# Designing a minibinder for a bacterial YbaK domain protein

The target is a bacterial YbaK/aminoacyl-tRNA synthetase-associated domain-containing protein.

Target sequence: MSSDIAQRVQNALAELQAEFTVVDIDPAFTHTADFCARYGYSPEQSANAIVVASKRPLGHNAVCLATAITRLDVNRRVRGLLGVRKLSFASAELTTHLTGMEIGGVTPFGLPEDLPVYVDARIMSLDEIIVGGGNRSTKVSVNPEVFDRMPSVSIIEDLANPLPEPSAGGAA

Starting binder sequence: SLSKEEKKEILEEMIEILEDMIDEVDEEMDEPNYKIQTGSVSDKEMEEMKKVLKPLEFIEFTLMMMIKVLEEMMQ

Backbone model:
Amino acid sequence: MSSDIAQRVQNALAELQAEFTVVDIDPAFTHTADFCARYGYSPEQSANAIVVASKRPLGHNAVCLATAITRLDVNRRVRGLLGVRKLSFASAELTTHLTGMEIGGVTPFGLPEDLPVYVDARIMSLDEIIVGGGNRSTKVSVNPEVFDRMPSVSIIEDLANPLPEPSAGGAA
Amino acid sequence: SLSKEEKKEILEEMIEILEDMIDEVDEEMDEPNYKIQTGSVSDKEMEEMKKVLKPLEFIEFTLMMMIKVLEEMMQ
Repeated sequence: MSSDIAQRVQNALAELQAEFTVVDIDPAFTHTADFCARYGYSPEQSANAIVVASKRPLGHNAVCLATAITRLDVNRRVRGLLGVRKLSFASAELTTHLTGMEIGGVTPFGLPEDLPVYVDARIMSLDEIIVGGGNRSTKVSVNPEVFDRMPSVSIIEDLANPLPEPSAGGAA
Repeated sequence: SLSKEEKKEILEEMIEILEDMIDEVDEEMDEPNYKIQTGSVSDKEMEEMKKVLKPLEFIEFTLMMMIKVLEEMMQ
């Protein structure tokens, strides 16, 4: 199951002719700061694939990709894109149901075709990002130019807002 | 006694109040769900957050069912 998910992600990347590297990780280093320090990535390169979902009506869902130094603008920007009254971050259960992926390993690659993907435009200025690999023991390093070849992906200006610069760290 | 139109207006106001309460519950659930998805917390902290989320999810479900009943009363 877990290795099947990772293989599905890697097959999707290969089909896209992406330049990517599979990074095996110890799940004990799942926190972004620990991961970045342990594996040599900066928080600016670390991107989270985050599932948002509508509840009234149900079924208007999306995956949003933003760097770890930003926060999604869910109830203004993403809500407008989906055309719904209110969006929320999906629960863990709904996230795994919609993506078929493990919490902490969600990735924009290998998703069901009916699940739209929004990518924060800031990501496109990077030469390399690190994202989930579908499970908790795998991540993928990839050139974000691949998103231009994905029909389900839309590149969105200001999908996320920068977090305050940490001298002490911390999310807002 | 209330007219048919007055009853409908009252039901619509009740639905609006319930929708506002749902929005408040959603707001309380957003940060825990965000942290769970992004791996910003330990597995132990994640389980503690799920314990906080569970009653909020039940409250939200109940409010949604109340709205469904009110909507059927307006038919």

All structures here are modeled, and the changes in binding are estimates that no experiment has tested.

## Round 1: D26→L

What does D26→L, in the binder's first helix, do to binding? Computed binding goes up. Aspartate forms a salt bridge with target K55, whereas leucine rests against target K55 and S88. Lysine has a long hydrocarbon stem beneath its charge, which may explain why a nonpolar neighbor suits it. Nearby, binder D23 moves its salt bridge from target R85 to K86. This design becomes the current lead.

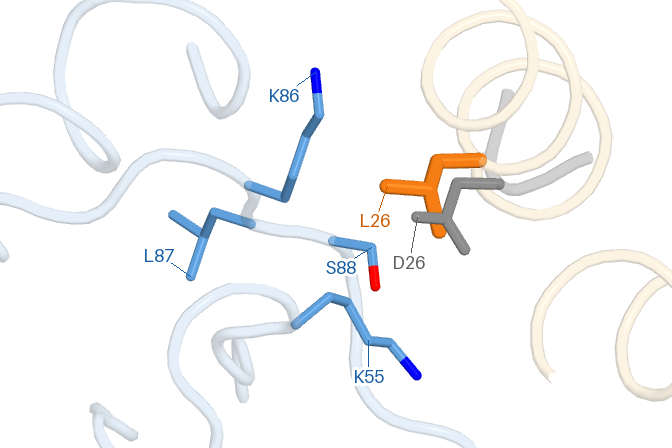
D26→L is shown with the old side chain in gray, the new one in orange, and target K55, K86, L87 and S88 in blue. In every panel, a dashed line is a polar contact in that particular model; the text goes by what most predictions agree on, which may be fewer bonds.

## Round 2: L26→K, D43→M, M64→N and I67→F

How does L26→K fare alongside D43→M, M64→N and I67→F in the second helix? Predicted binding is greatly reduced. The new lysine lies against target K55 and K86, where like charges probably repel. Binder M43 still touches target R136 but loses the salt bridge, while positions 64 and 67 give up most or all contact with target R56. No single replacement can be blamed, and none is kept.

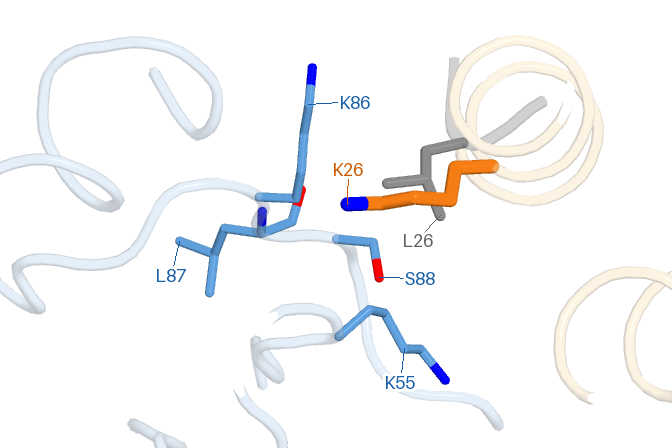
L26→K is shown beside target K55, K86, L87 and S88.

## Round 3: E27→D, N33→H, F58→K and E72→K

What follows from E27→D and N33→H in the first helix, with F58→K and E72→K in the second? Together they are expected to enhance affinity. Binder E27 has no lasting partner, but the shorter D27 hydrogen-bonds to target N75 and forms a salt bridge with target K86. Where binder N33 only touches target F89, histidine also bonds to its backbone and reaches target A90 and S91. Positions 58 and 72 have no stable target contact before or after. The round cannot separate the contributions, and all four replacements enter the current lead.

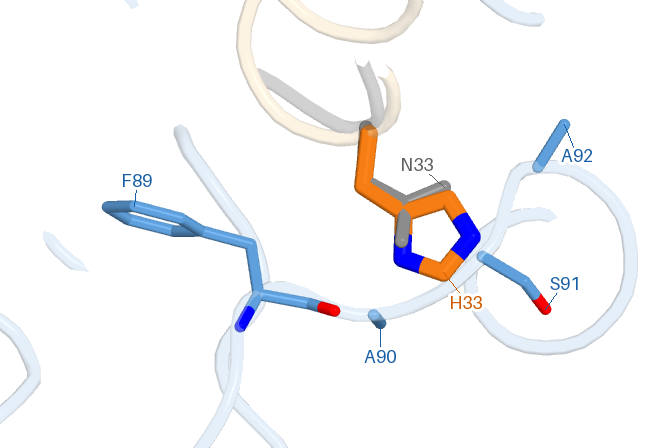
N33→H appears with target F89, A90, S91 and A92.

## Round 4: E19→Q

Does removing a first-helix charge with E19→Q matter? Predicted binding is essentially unchanged. Glutamate leans on target R56 and glutamine only grazes it, so this contact seems to contribute little. The current lead keeps E19.

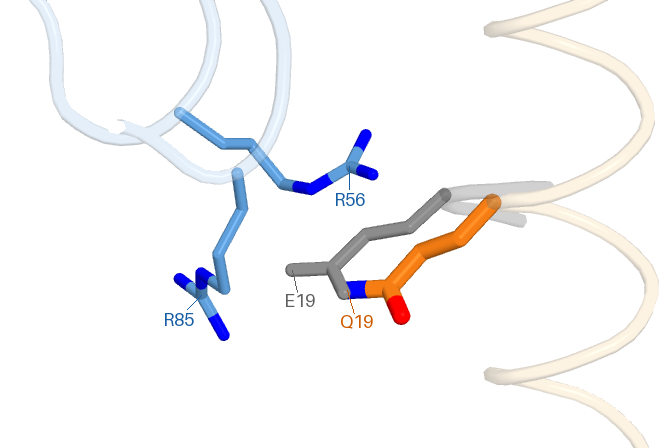
E19→Q is drawn near target R56 and R85.

## Round 5: Y34→L

What happens when Y34→L takes an aromatic ring out of the first helix? Computed binding holds about level. Leucine keeps tyrosine's contacts with target I50 and F89, though not with R71. Covering that hydrophobic pair may matter more than having a ring. Y34 stays.

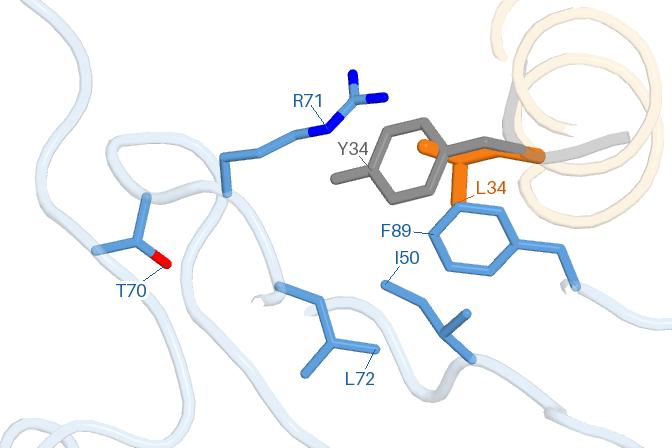
Y34→L is shown among target I50, T70, R71, L72 and F89.

## Round 6: M46→E

How does the design respond to M46→E in the second helix? Affinity is expected to stay about the same. Neither side chain has a persistent contact with the target, which probably explains why the added charge is tolerated. The replacement is not adopted.

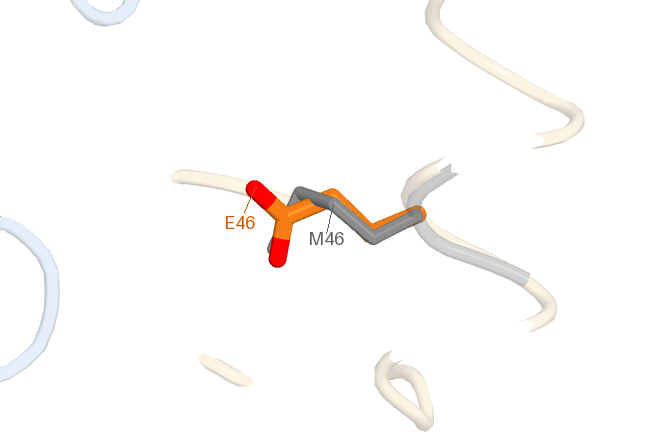
M46→E is shown with no target residue close enough to draw.

## Round 7: E19→W, D23→E, D27→H and I36→R

What do E19→W, D23→E, D27→H and I36→R do together along the first helix? Computed binding goes down. Tryptophan extends position 19's contact from target R56 to K55 and K86, and position 23 switches its salt bridge from target R56 to K86. Arginine pairs with target E93, where isoleucine only skims the surface.

However, binder H27 loses aspartate's bonds to target N75 and K86, and binder D30 loses its bond to the backbone of target F89. These losses may outweigh the additions. The set is dropped.

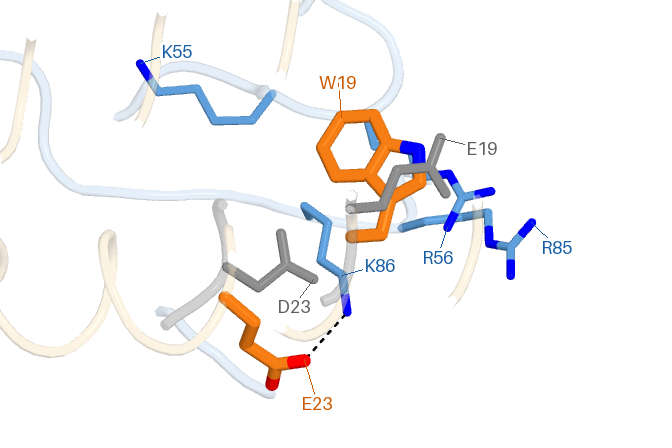
E19→W and D23→E appear with target K55, R56, R85 and K86.

## Round 8: M49→L

Does M49→L, a nonpolar exchange in the second helix, alter binding? The prediction hardly moves. Neither methionine nor leucine steadily engages the target here, and the current lead retains M49.

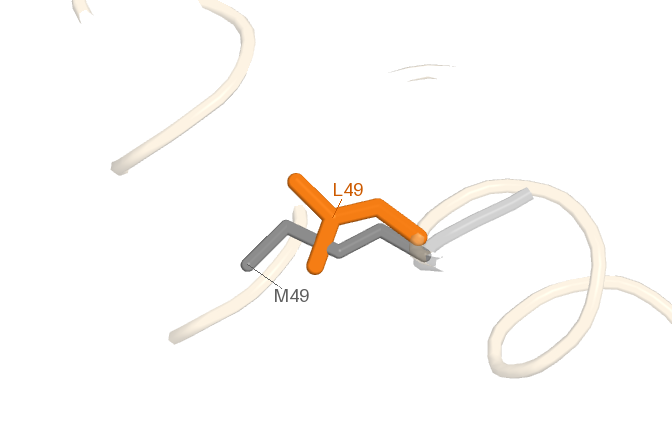
M49→L is pictured without target residues, as none lies close enough.

## Round 9: D27→Y, Y34→S, G39→R and E60→P

What comes of combining D27→Y and Y34→S with G39→R in the loop and E60→P in the second helix? Predicted binding falls steeply. Binder Y27 bonds to target R71 in place of N75 and K86. The small S34 still meets target F89 but loses I50 and R71. Unlike glycine, binder R39 reaches target I103 and G104, but it also brings its positive charge close to target R136.

Proline removes the salt bridge to target K55 and may distort the helix. The whole binder shifts as well, so the cause cannot be isolated. The current lead stands.

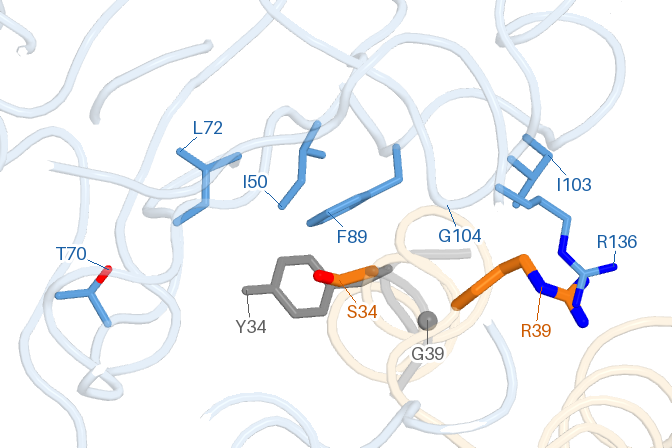
Y34→S and G39→R are shown with target residues including I50, F89, I103, G104 and R136.

## Round 10: G39→H

How does the loop take G39→H alone? Computed binding is much the same. Glycine brushes target H31, while histidine hydrogen-bonds to target T30, and the backbone of binder S40 gains a bond to target H31. Such bonds may do little more than replace bonds to water. G39 remains.

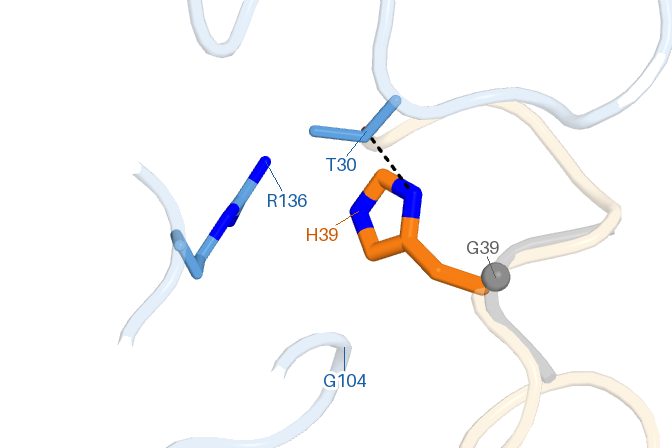
G39→H is drawn with target T30, G104 and R136.

## Round 11: D27→T

What is the effect of D27→T in the first helix? It is expected to reduce affinity. Uncharged threonine keeps neither the hydrogen bond to target N75 nor the salt bridge to target K86. Binder E19 and D23 turn from target R56 to pair with K86, apparently without making up the loss. The current lead keeps D27.

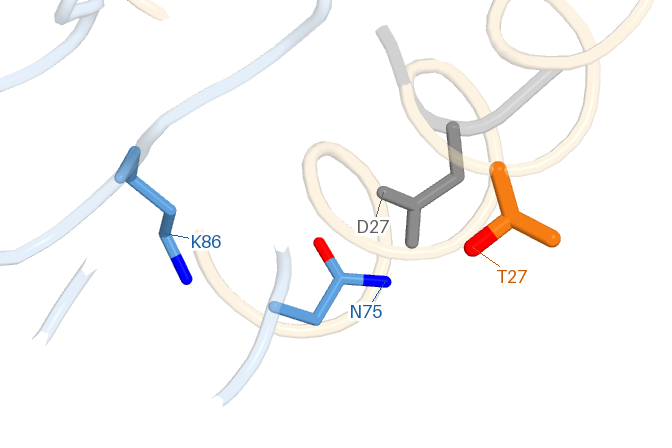
D27→T appears beside target N75 and K86.

## Round 12: E60→Q

What if E60→Q neutralizes a charge in the second helix? Predicted binding is about unchanged. Glutamine gives up the salt bridge to target K55 and finds no other lasting partner, suggesting that this bridge is dispensable. The replacement is not carried forward.

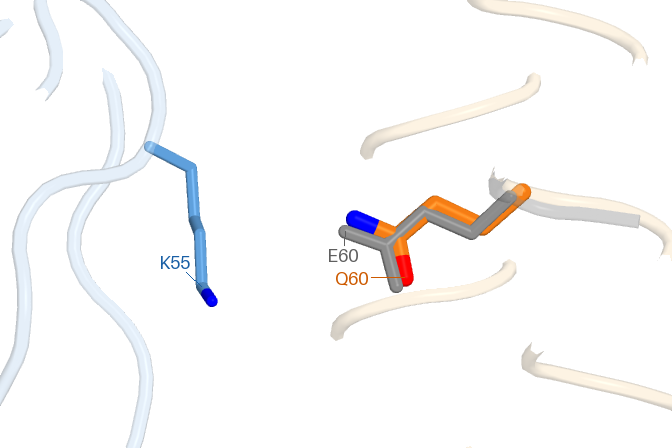
E60→Q is shown near target K55.

## Round 13: D27→W

How does a large ring fare in the first helix, with D27→W? Computed binding drops. Tryptophan makes only glancing contact with target N75 and has no salt bridge to target K86. Binder D30 also loses its bond to the backbone of target F89. As with threonine, the missing carboxylate is a likely cause, and D27 stays.

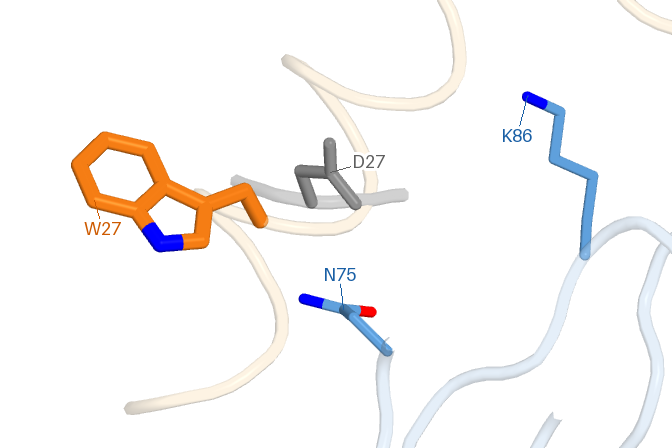
D27→W is pictured with target N75 and K86.

## Round 14: L26→F, D27→Y, E31→N and E60→D

Where do L26→F, D27→Y and E31→N in the first helix, plus E60→D in the second, take the design? They are expected to reduce affinity sharply. Phenylalanine keeps leucine's contacts with target K55 and K86 and adds S88, but tyrosine loses the bonds to target N75 and K86. Binder N31 and D60 retain only faint contact with target R71 and K55, respectively, in place of salt bridges. Losing these charge pairs together plausibly contributes. All four replacements are set aside.

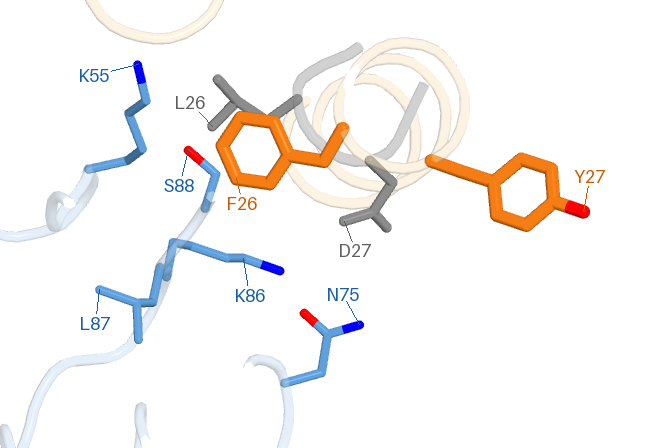
L26→F and D27→Y appear with target K55, N75, K86, L87 and S88.

## Round 15: L26→M

What does the conservative first-helix replacement L26→M do? Predicted binding is greatly reduced. Leucine lies against target K55 and K86, whereas methionine leaves K55 and meets K86 and S88. Leucine's compact, branched shape may fit the lysine stems better than a flexible chain does, though this modest rearrangement does not fully explain so large a drop. L26 is retained.

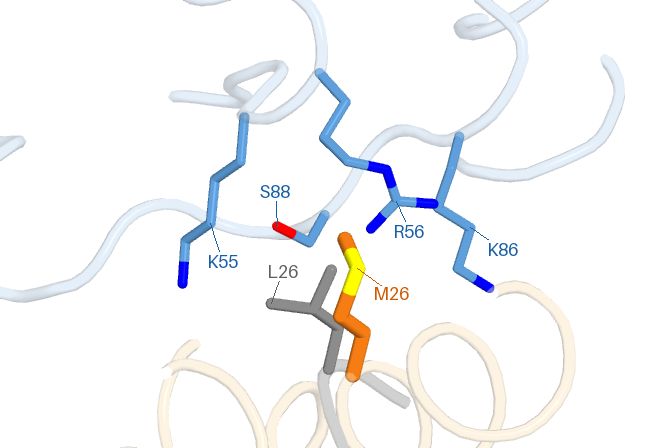
L26→M is shown among target K55, R56, K86 and S88.

## Round 16: D30→T

How does D30→T, further along the first helix, affect the design? Computed binding goes down. Aspartate touches target S88 and F89 and hydrogen-bonds to the F89 backbone. Threonine still touches F89 but loses the rest, suggesting that the carboxylate is better placed to bond with this target strand. The current lead keeps D30.

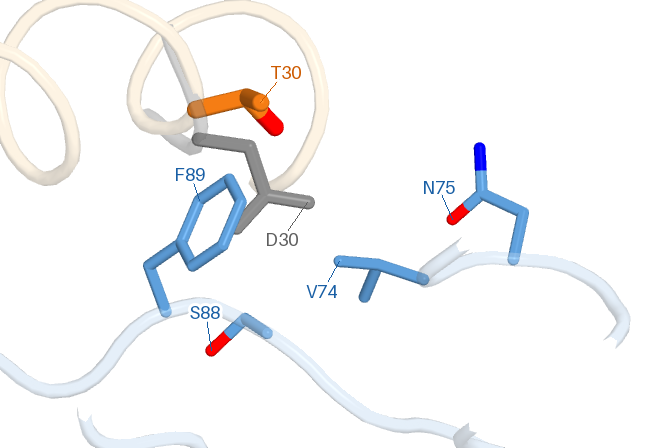
D30→T is drawn with target V74, N75, S88 and F89.

## Round 17: Q37→Y

What happens with Q37→Y, near the end of the first helix? A large loss of affinity is expected. Glutamine nestles against target I50, V51 and T95, hydrogen-bonding to T95 and the backbones of V51 and A90. Tyrosine keeps all of this and adds target F89 and I103, so the local contacts do not explain the result. Its bulk may disturb how the helix sits, since binder L26 loses target K55 and binder D23 loses target R56 and K86. Q37 stays.

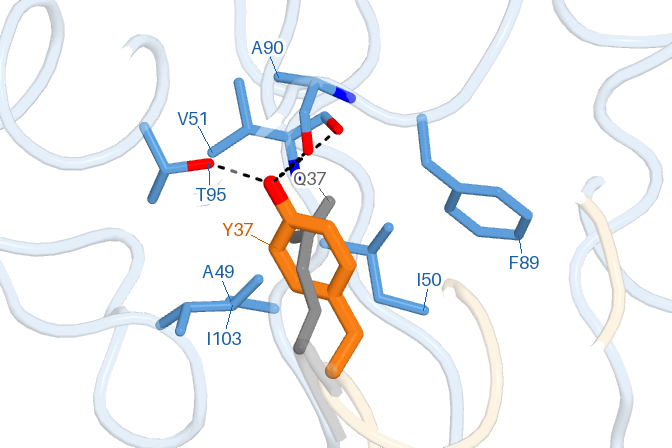
Q37→Y appears among target residues including I50, V51, F89, A90, T95 and I103.

## Round 18: H33→Q

What does exchanging a ring for an amide with H33→Q do in the first helix? Predicted binding is reduced. Glutamine still reaches target S91 but loses histidine's contacts with target F89 and A90, including the backbone hydrogen bond. The ring seems to supply both a surface to rest on and a well-placed polar group. H33 is retained.

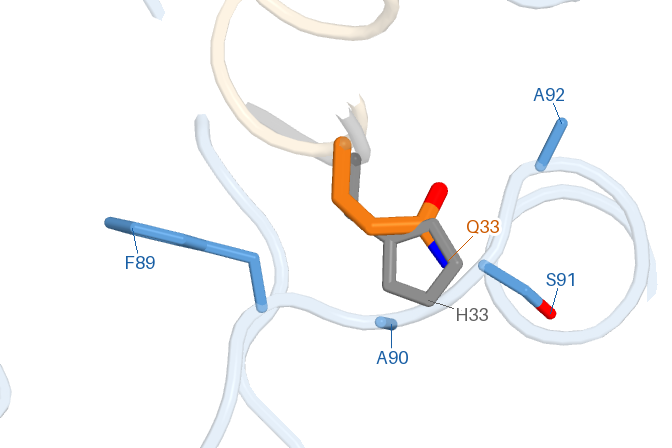
H33→Q is shown beside target F89, A90, S91 and A92.

## The resulting design

The best design overall comes from round 3. It carries D26→L, E27→D, N33→H, F58→K and E72→K, and its predicted binding is improved over the start.

Final binder sequence: SLSKEEKKEILEEMIEILEDMIDEVLDEMDEPHYKIQTGSVSDKEMEEMKKVLKPLEKIEFTLMMMIKVLEKMMQ

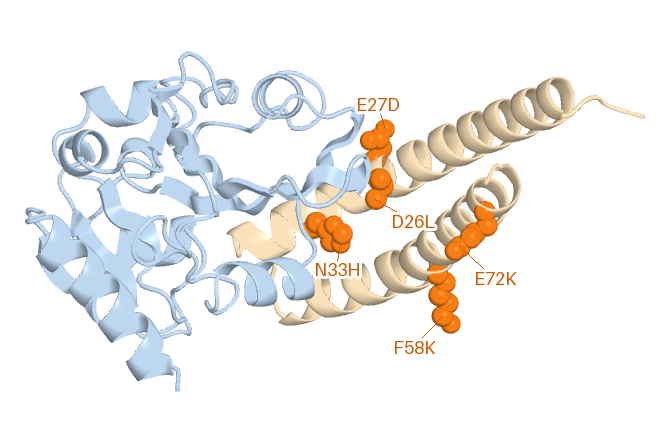
The final complex shows the target in pale blue and the binder in pale orange, with side chains that differ from the start as orange spheres.

## What this target wants from a binder

The predictions favor an interface carried by the binder's first helix, especially positions 26, 27, 30, 33 and 37. Among the side chains tried, they prefer leucine at 26 against target K55 and K86, and aspartate at 27 to link target N75 and K86. Aspartate at 30 and histidine at 33 both bond to the backbone of target F89. Position 37 favors a slender, polar glutamine that bonds to target V51, A90 and T95.

Binder position 34 accepts either tyrosine or leucine over target I50 and F89. The single replacements at binder positions 19, 39, 46, 49 and 60 leave computed binding about level.

The predictions argue against methionine at 26, tyrosine at 37, glutamine at 33 and giving up the aspartates at 27 or 30. Less certainly, because the evidence comes from combined replacements, they disfavor positive charges beside target K55, K86 or R136, and proline within the second helix. Overall, they favor side chains that preserve the first helix's fit and hydrogen bonds over larger ones that simply touch more of the target.